Design review of a minibinder against a RelE/ParE family toxin

The target was a type II toxin-antitoxin system toxin of the RelE/ParE family, from Chloroflexota. Its site spanned a strand and a helical face bearing both hydrophobic and charged side chains. All structures and binding effects described here were computed, not measured.

Target sequence: MTNNPQILSVKFSPEARNDLADIRRYTFDQFGEDQVDAYLSKLAEGIKRVRDMPGIGRRHNEIPNDLLLVKLEQHYLIYQHVDDQIYIVRILFARSNLGRYFE

Starting binder sequence: SEYEERLLARAREIFARVAREVGPPAGYTEERFERFRERAIRPYLEMAEPSAEESELELLERELESFAKTYLRKIA

Predicted structure:
Amino acid sequence: MTNNPQILSVKFSPEARNDLADIRRYTFDQFGEDQVDAYLSKLAEGIKRVRDMPGIGRRHNEIPNDLLLVKLEQHYLIYQHVDDQIYIVRILFARSNLGRYFE
Amino acid sequence: SEYEERLLARAREIFARVAREVGPPAGYTEERFERFRERAIRPYLEMAEPSAEESELELLERELESFAKTYLRKIA
């Protein structure tokens, strides 16, 4: 574990909160509670990596220019890094048509 | 933390209420609440900075209620 003198907060947009809740419900309905625990733990680990290294995301032609995208498991995490905050805008299934969510 | 204590207390109230609404064989036990809590609350606490803002708490409460209904109906 590397020391990081910059302390970054992570916050979810209302839409990203709904996205996460939908992922949890779908996973529970289709695969059961153990899969919920396993999958959400993997997403949490990925979000921690973004907090620790915000530059791992990339731009994408179908999302606003000020947002970054990184693939975590089967989902794209779409976020921005402003000052000392990581703001999670959406968590979308990786095979989604990204353009429909931003226009 | 005070935020976490408030969230857990509210979640317990919601889970207990939903257990009564769903009815037998669904019922409140500490084991059931602990399993629910691990799937409903722990991920949020691990992923993001806690927020005590009322609009975010209201959204979370709706999510907890919805998931509690699904959870209790499936495991009961």

The 76-residue binder met the site through its second and third helices and the loop between them. Each variant was made from the current lead, initially this starting design, and compared with it.

The first variant combined M47A and E63A. In helix 2, Met47 had packed against the target's Phe12, Leu20, Leu40, Leu43, Ala44 and Ile47, while Glu63 in helix 3 touched its Ala21. Predicted binding diminished sharply, with no reliable pose. Alanine probably left that hydrophobic patch unfilled, though neither mutation was tested alone.

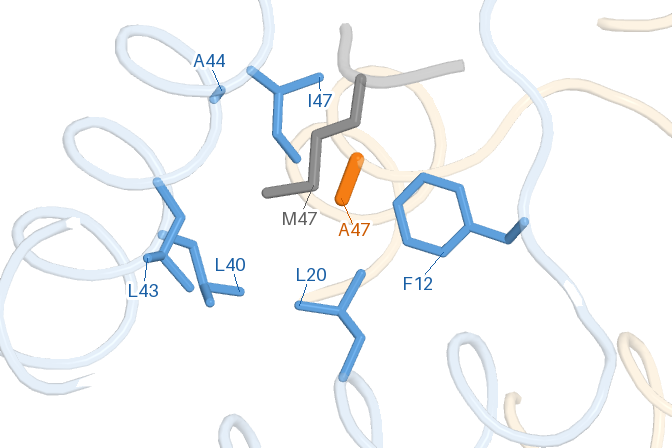
M47A overlaid on the lead's pose near target Phe12, Leu20 and Leu40, with the old side chain gray, the new orange and target residues blue. Only one of the repeated predictions is pictured each time, with dashes for its possible hydrogen bonds; only those that persist from model to model count as bonds in the text.

E63L, T70L and K74R altered helix 3, where Thr70 and Lys74 lay against the target's Phe28 and Lys74 hydrogen-bonded to the backbone of Phe28 and Asp29. The trio was predicted to diminish binding greatly. No dependable complex emerged to explain why.

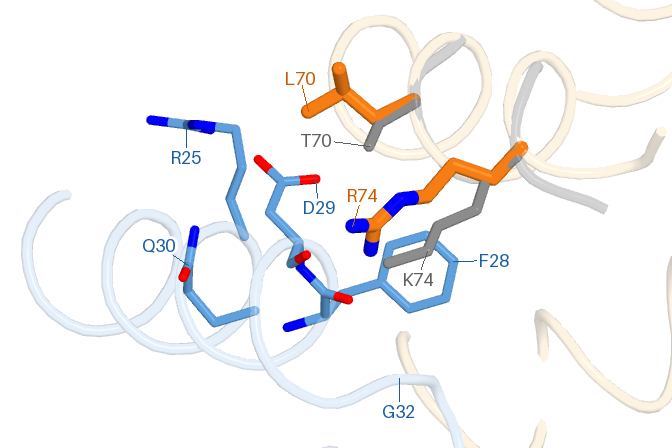
K74R and T70L overlaid near target Arg25, Phe28 and Asp29.

Another variant joined E63L and K74R to Y44E, replacing a helix 2 tyrosine that packed on the target's Arg17, Leu20 and Arg24. Computed binding again diminished steeply. The placement was uncertain, and no single mutation could be blamed.

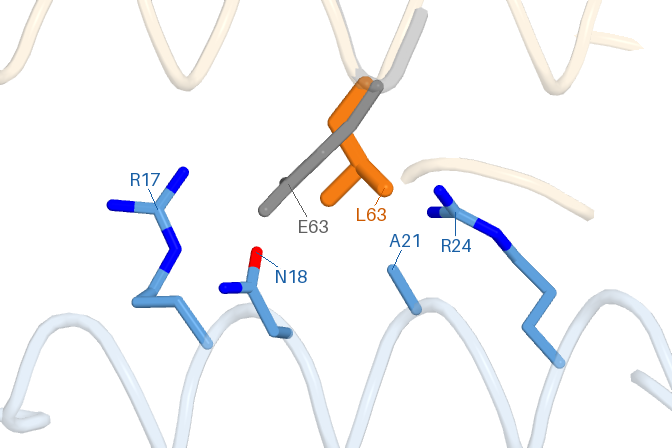
E63L overlaid near target Arg17, Ala21 and Arg24.

E56H and F67N changed two helix 3 residues: Glu56 grazed the target's Arg17, and Phe67 rested on its Arg24 and Phe28. They were predicted to diminish binding severely, leaving the pose unresolved. Asparagine may have been a poor substitute for a ring that covered both side chains.

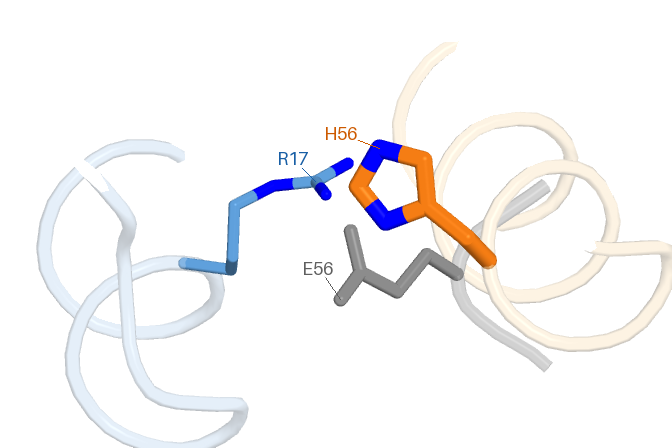
E56H overlaid near target Arg17.

Y44I, E56K and L60I surrounded the target's Arg17, which Tyr44 packed against and Glu56 and Leu60 only brushed. Modelled binding diminished markedly, without a trustworthy pose. Lysine might have repelled the arginine.

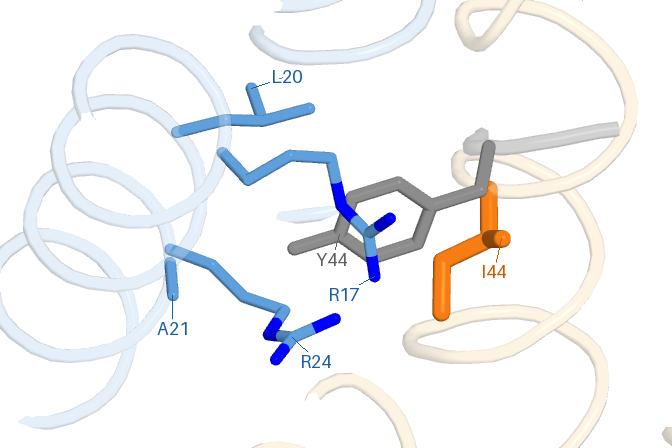
Y44I overlaid near target Arg17, Leu20 and Arg24.

Next came A40D, L59Y and F67D. The backbone of Ala40 had hydrogen-bonded to the target's Arg24, Leu59 had leaned on its Arg17, and Phe67 had covered its Arg24 and Phe28. The combination was predicted to diminish binding heavily. With no settled pose, loss of the Phe67 ring was only one possible cause.

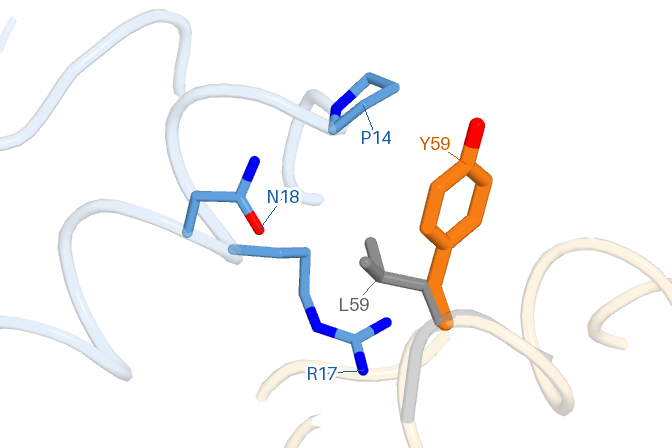
L59Y overlaid near target Pro14, Arg17 and Asn18.

R42E and E63K reversed two charges, at Arg42, which had no lasting target contact, and at Glu63, beside the target's Ala21. Expected binding diminished greatly and the pose became uncertain. Lysine plausibly clashed in charge with the target's nearby Arg17 and Arg24.

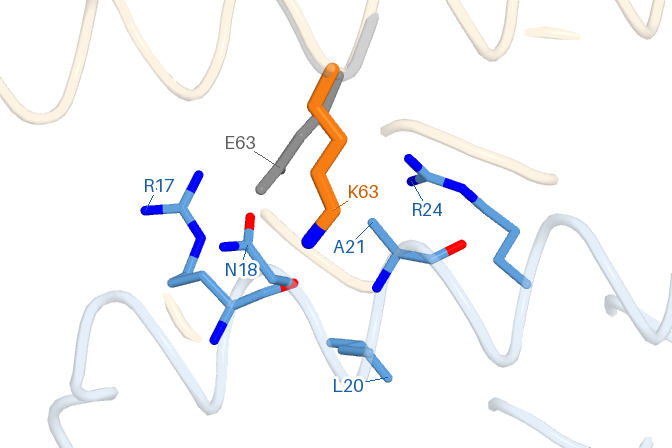
E63K overlaid near target Arg17, Ala21 and Arg24.

Y44M accompanied E49S in the loop, where Glu49 touched the target's Ser9 and paired backbone to backbone with its Val10. A large drop in binding was predicted, with no reliable complex. Serine could in principle keep that backbone bond, so the cause remained unclear.

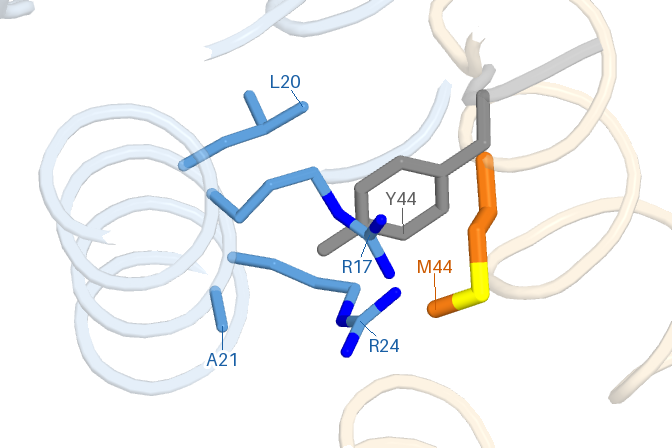
Y44M overlaid near target Arg17, Leu20 and Arg24.

In helix 2, R35F replaced a salt-bridge partner of the target's Glu33, and E46D shortened a residue that skimmed its Ala44. This variant was predicted to diminish binding sharply and could not be placed with certainty. Removing a positive charge near the target's Glu33 may have contributed.

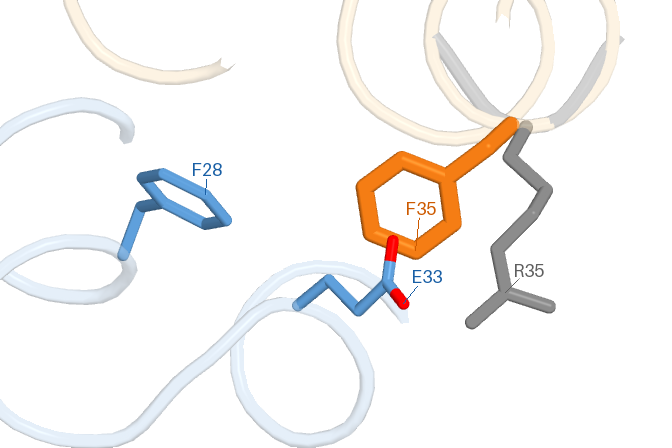
R35F overlaid near target Phe28 and Glu33.

R35K and E63D kept the charges of the residues facing the target's Glu33 and Ala21. Predicted binding stayed about level, and the current lead was retained. Lys35 held no steady contact, but Asp63 formed a salt bridge with the target's Arg24, and Ser66 hydrogen-bonded to its Arg25. These gains perhaps offset the contacts that Met47, Leu59 and Lys74 lost with the target's Leu40, Arg17 and Phe28 backbone, respectively.

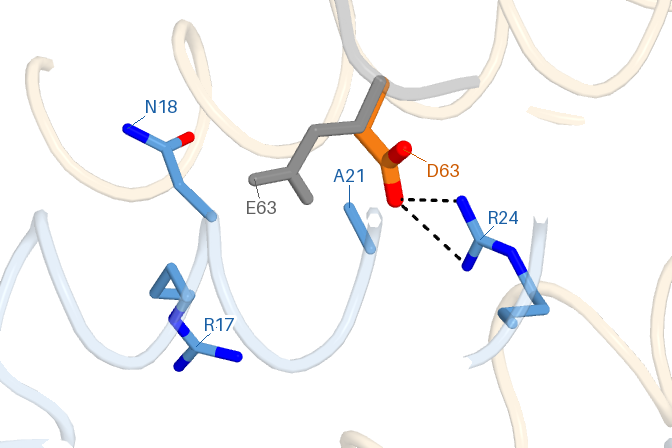
E63D near target Arg17, Ala21 and Arg24.

R35S and F67K replaced the arginine paired with the target's Glu33 and the ring on its Arg24 and Phe28. Computed binding diminished drastically, with no credible pose. Lysine probably suited the target's Arg24 poorly, offering like charge in place of a flat packing surface.

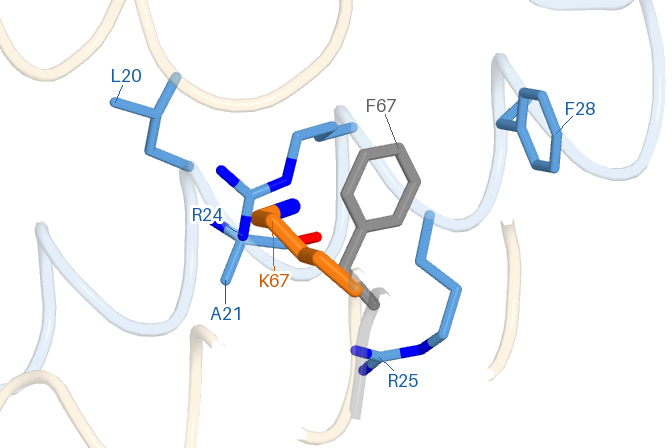
F67K overlaid near target Arg24, Arg25 and Phe28.

E56V, E63R and F67V ran along helix 3, at residues facing the target's Arg17, its Ala21, and its Arg24 and Phe28, respectively. They were predicted to diminish binding, and the pose was doubtful. Added positive charge among arginines and the missing ring were both plausible causes.

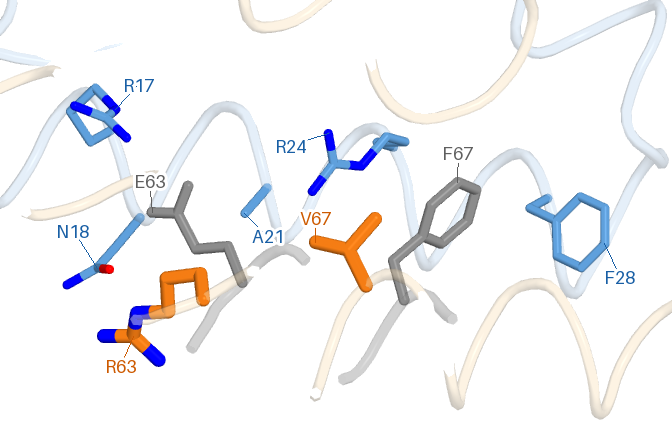
E63R and F67V overlaid near target Ala21, Arg24 and Phe28.

Y44E, T70L and K74R were then combined, replacing the tyrosine on the target's Arg17, Leu20 and Arg24 and two residues on its Phe28. Together they were predicted to boost binding, and this variant became the current lead. Glu44 formed a salt bridge with the target's Arg17, Leu70 packed on its Arg25 and Phe28, and Arg74 kept touching its Phe28 while pairing with its Asp29. Glu63 also bridged to the target's Arg25, though Ala40 lost its hydrogen bond. Better charge matching and broader packing probably helped, yet each mutation had appeared earlier in a poorly performing variant, so context mattered.

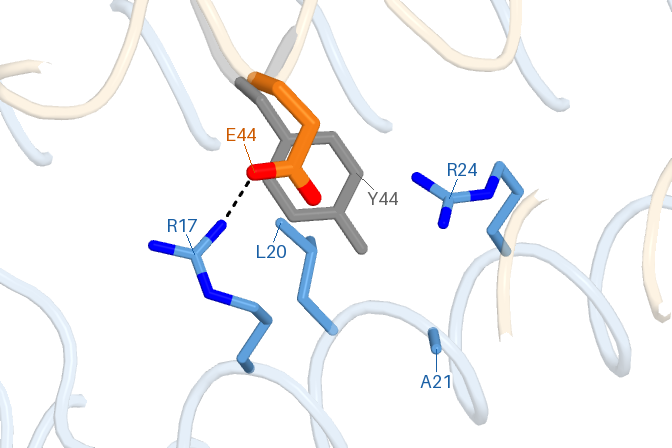
Y44E near target Arg17, Leu20 and Arg24.

L60I and E63L changed a leucine that barely reached the target's Arg17 and the glutamate contacting its Ala21 and Arg25. The pair was predicted to boost binding and was carried forward. Both new side chains packed on the target's Arg17, and Leu63 also covered its Ala21. Nonpolar contact along the arginine's stem apparently outweighed losing the Glu63 salt bridge and one between Arg39 and the target's Glu33. Why E63L fared so differently in earlier combinations was not evident from the contacts.

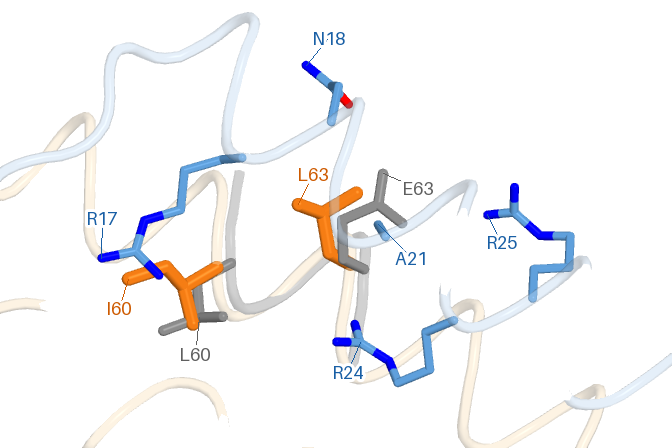
E63L and L60I near target Arg17, Ala21 and Arg25.

R39E came with E46Q in helix 2. Arg39 had packed on the target's Glu33, Val36 and Asp37, hydrogen-bonded to its Glu33 backbone and formed a salt bridge with its Asp34; Glu46 had no stable contact. Predicted binding diminished steeply, no firm pose remained, and the current lead stood. Repulsion between Glu39 and this acidic patch was the likeliest explanation.

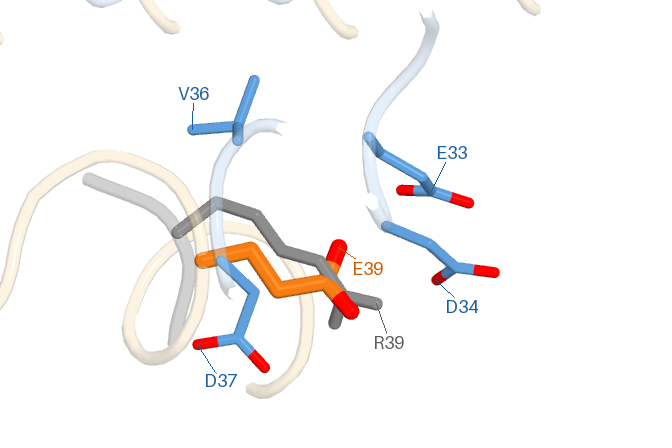
R39E overlaid near target Glu33, Asp34 and Asp37.

E56D and S66E altered a glutamate now salt-bridged to the target's Arg17 and a serine hydrogen-bonded to its Arg25. A boost in binding was predicted, making this the current lead. Asp56 kept the bridge and added packing on the target's Arg17, whereas Glu66 scarcely reached its Arg25. The backbones of Arg39 and Ala40 gained hydrogen bonds to the target's Arg24, and Arg39 recovered its bridge to the target's Glu33, suggesting that the binder sat more snugly overall.

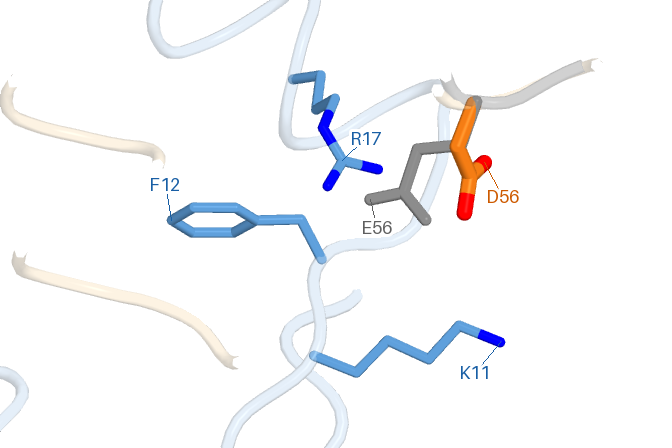
E56D near target Lys11, Phe12 and Arg17.

E49Q and Y71E changed the loop residue on the target's Ser9 and Val10, and a helix 3 tyrosine that packed on its Phe28 and Glu33 and hydrogen-bonded to the latter. They were predicted to diminish binding greatly, gave no dependable pose and were dropped. Glu71 probably sacrificed aromatic packing while setting one acid against another.

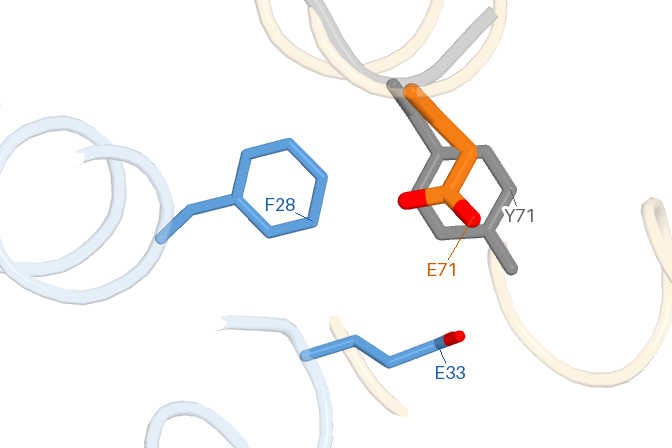
Y71E overlaid near target Phe28 and Glu33.

The best design overall carried Y44E, E56D, L60I, E63L, S66E, T70L and K74R. It was predicted to bind far better than the start, with a confidently modelled interface.

Final binder sequence: SEYEERLLARAREIFARVAREVGPPAGYTEERFERFRERAIRPELEMAEPSAEESDLELIERLLEEFAKLYLRRIA

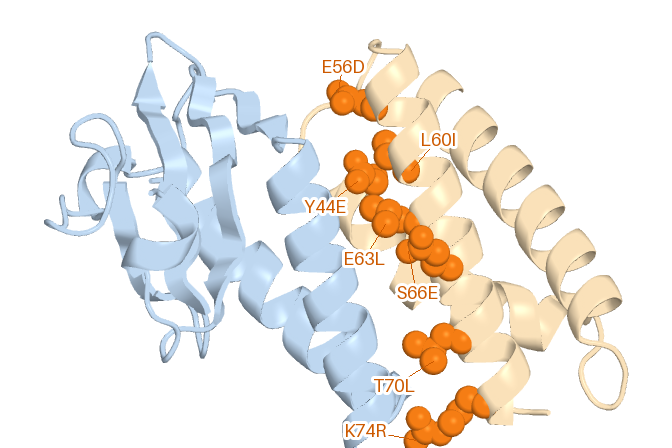
The final complex, with the target pale blue, the binder pale orange and side chains differing from the start as orange spheres.

The predictions favored a binder with Met47 filling the hydrophobic patch around the target's Phe12 and Leu40, and the backbone at position 49 paired with its Val10. Around the target's Arg17 and Ala21, they favored acids at binder positions 44 and 56 with aliphatic side chains at 59, 60 and 63. The target's Phe28 was best served by the binder's Phe67, Leu70, Tyr71 and Arg74, and its acidic Glu33, Asp34 and Asp37 by binder arginines at 35, 39 and 42. They disfavored variants that shrank Met47, removed the rings at 67 or 71, or placed positive charge at 56 or 63 or negative charge at 39. Because every variant carried several mutations, these preferences were inferences from combinations.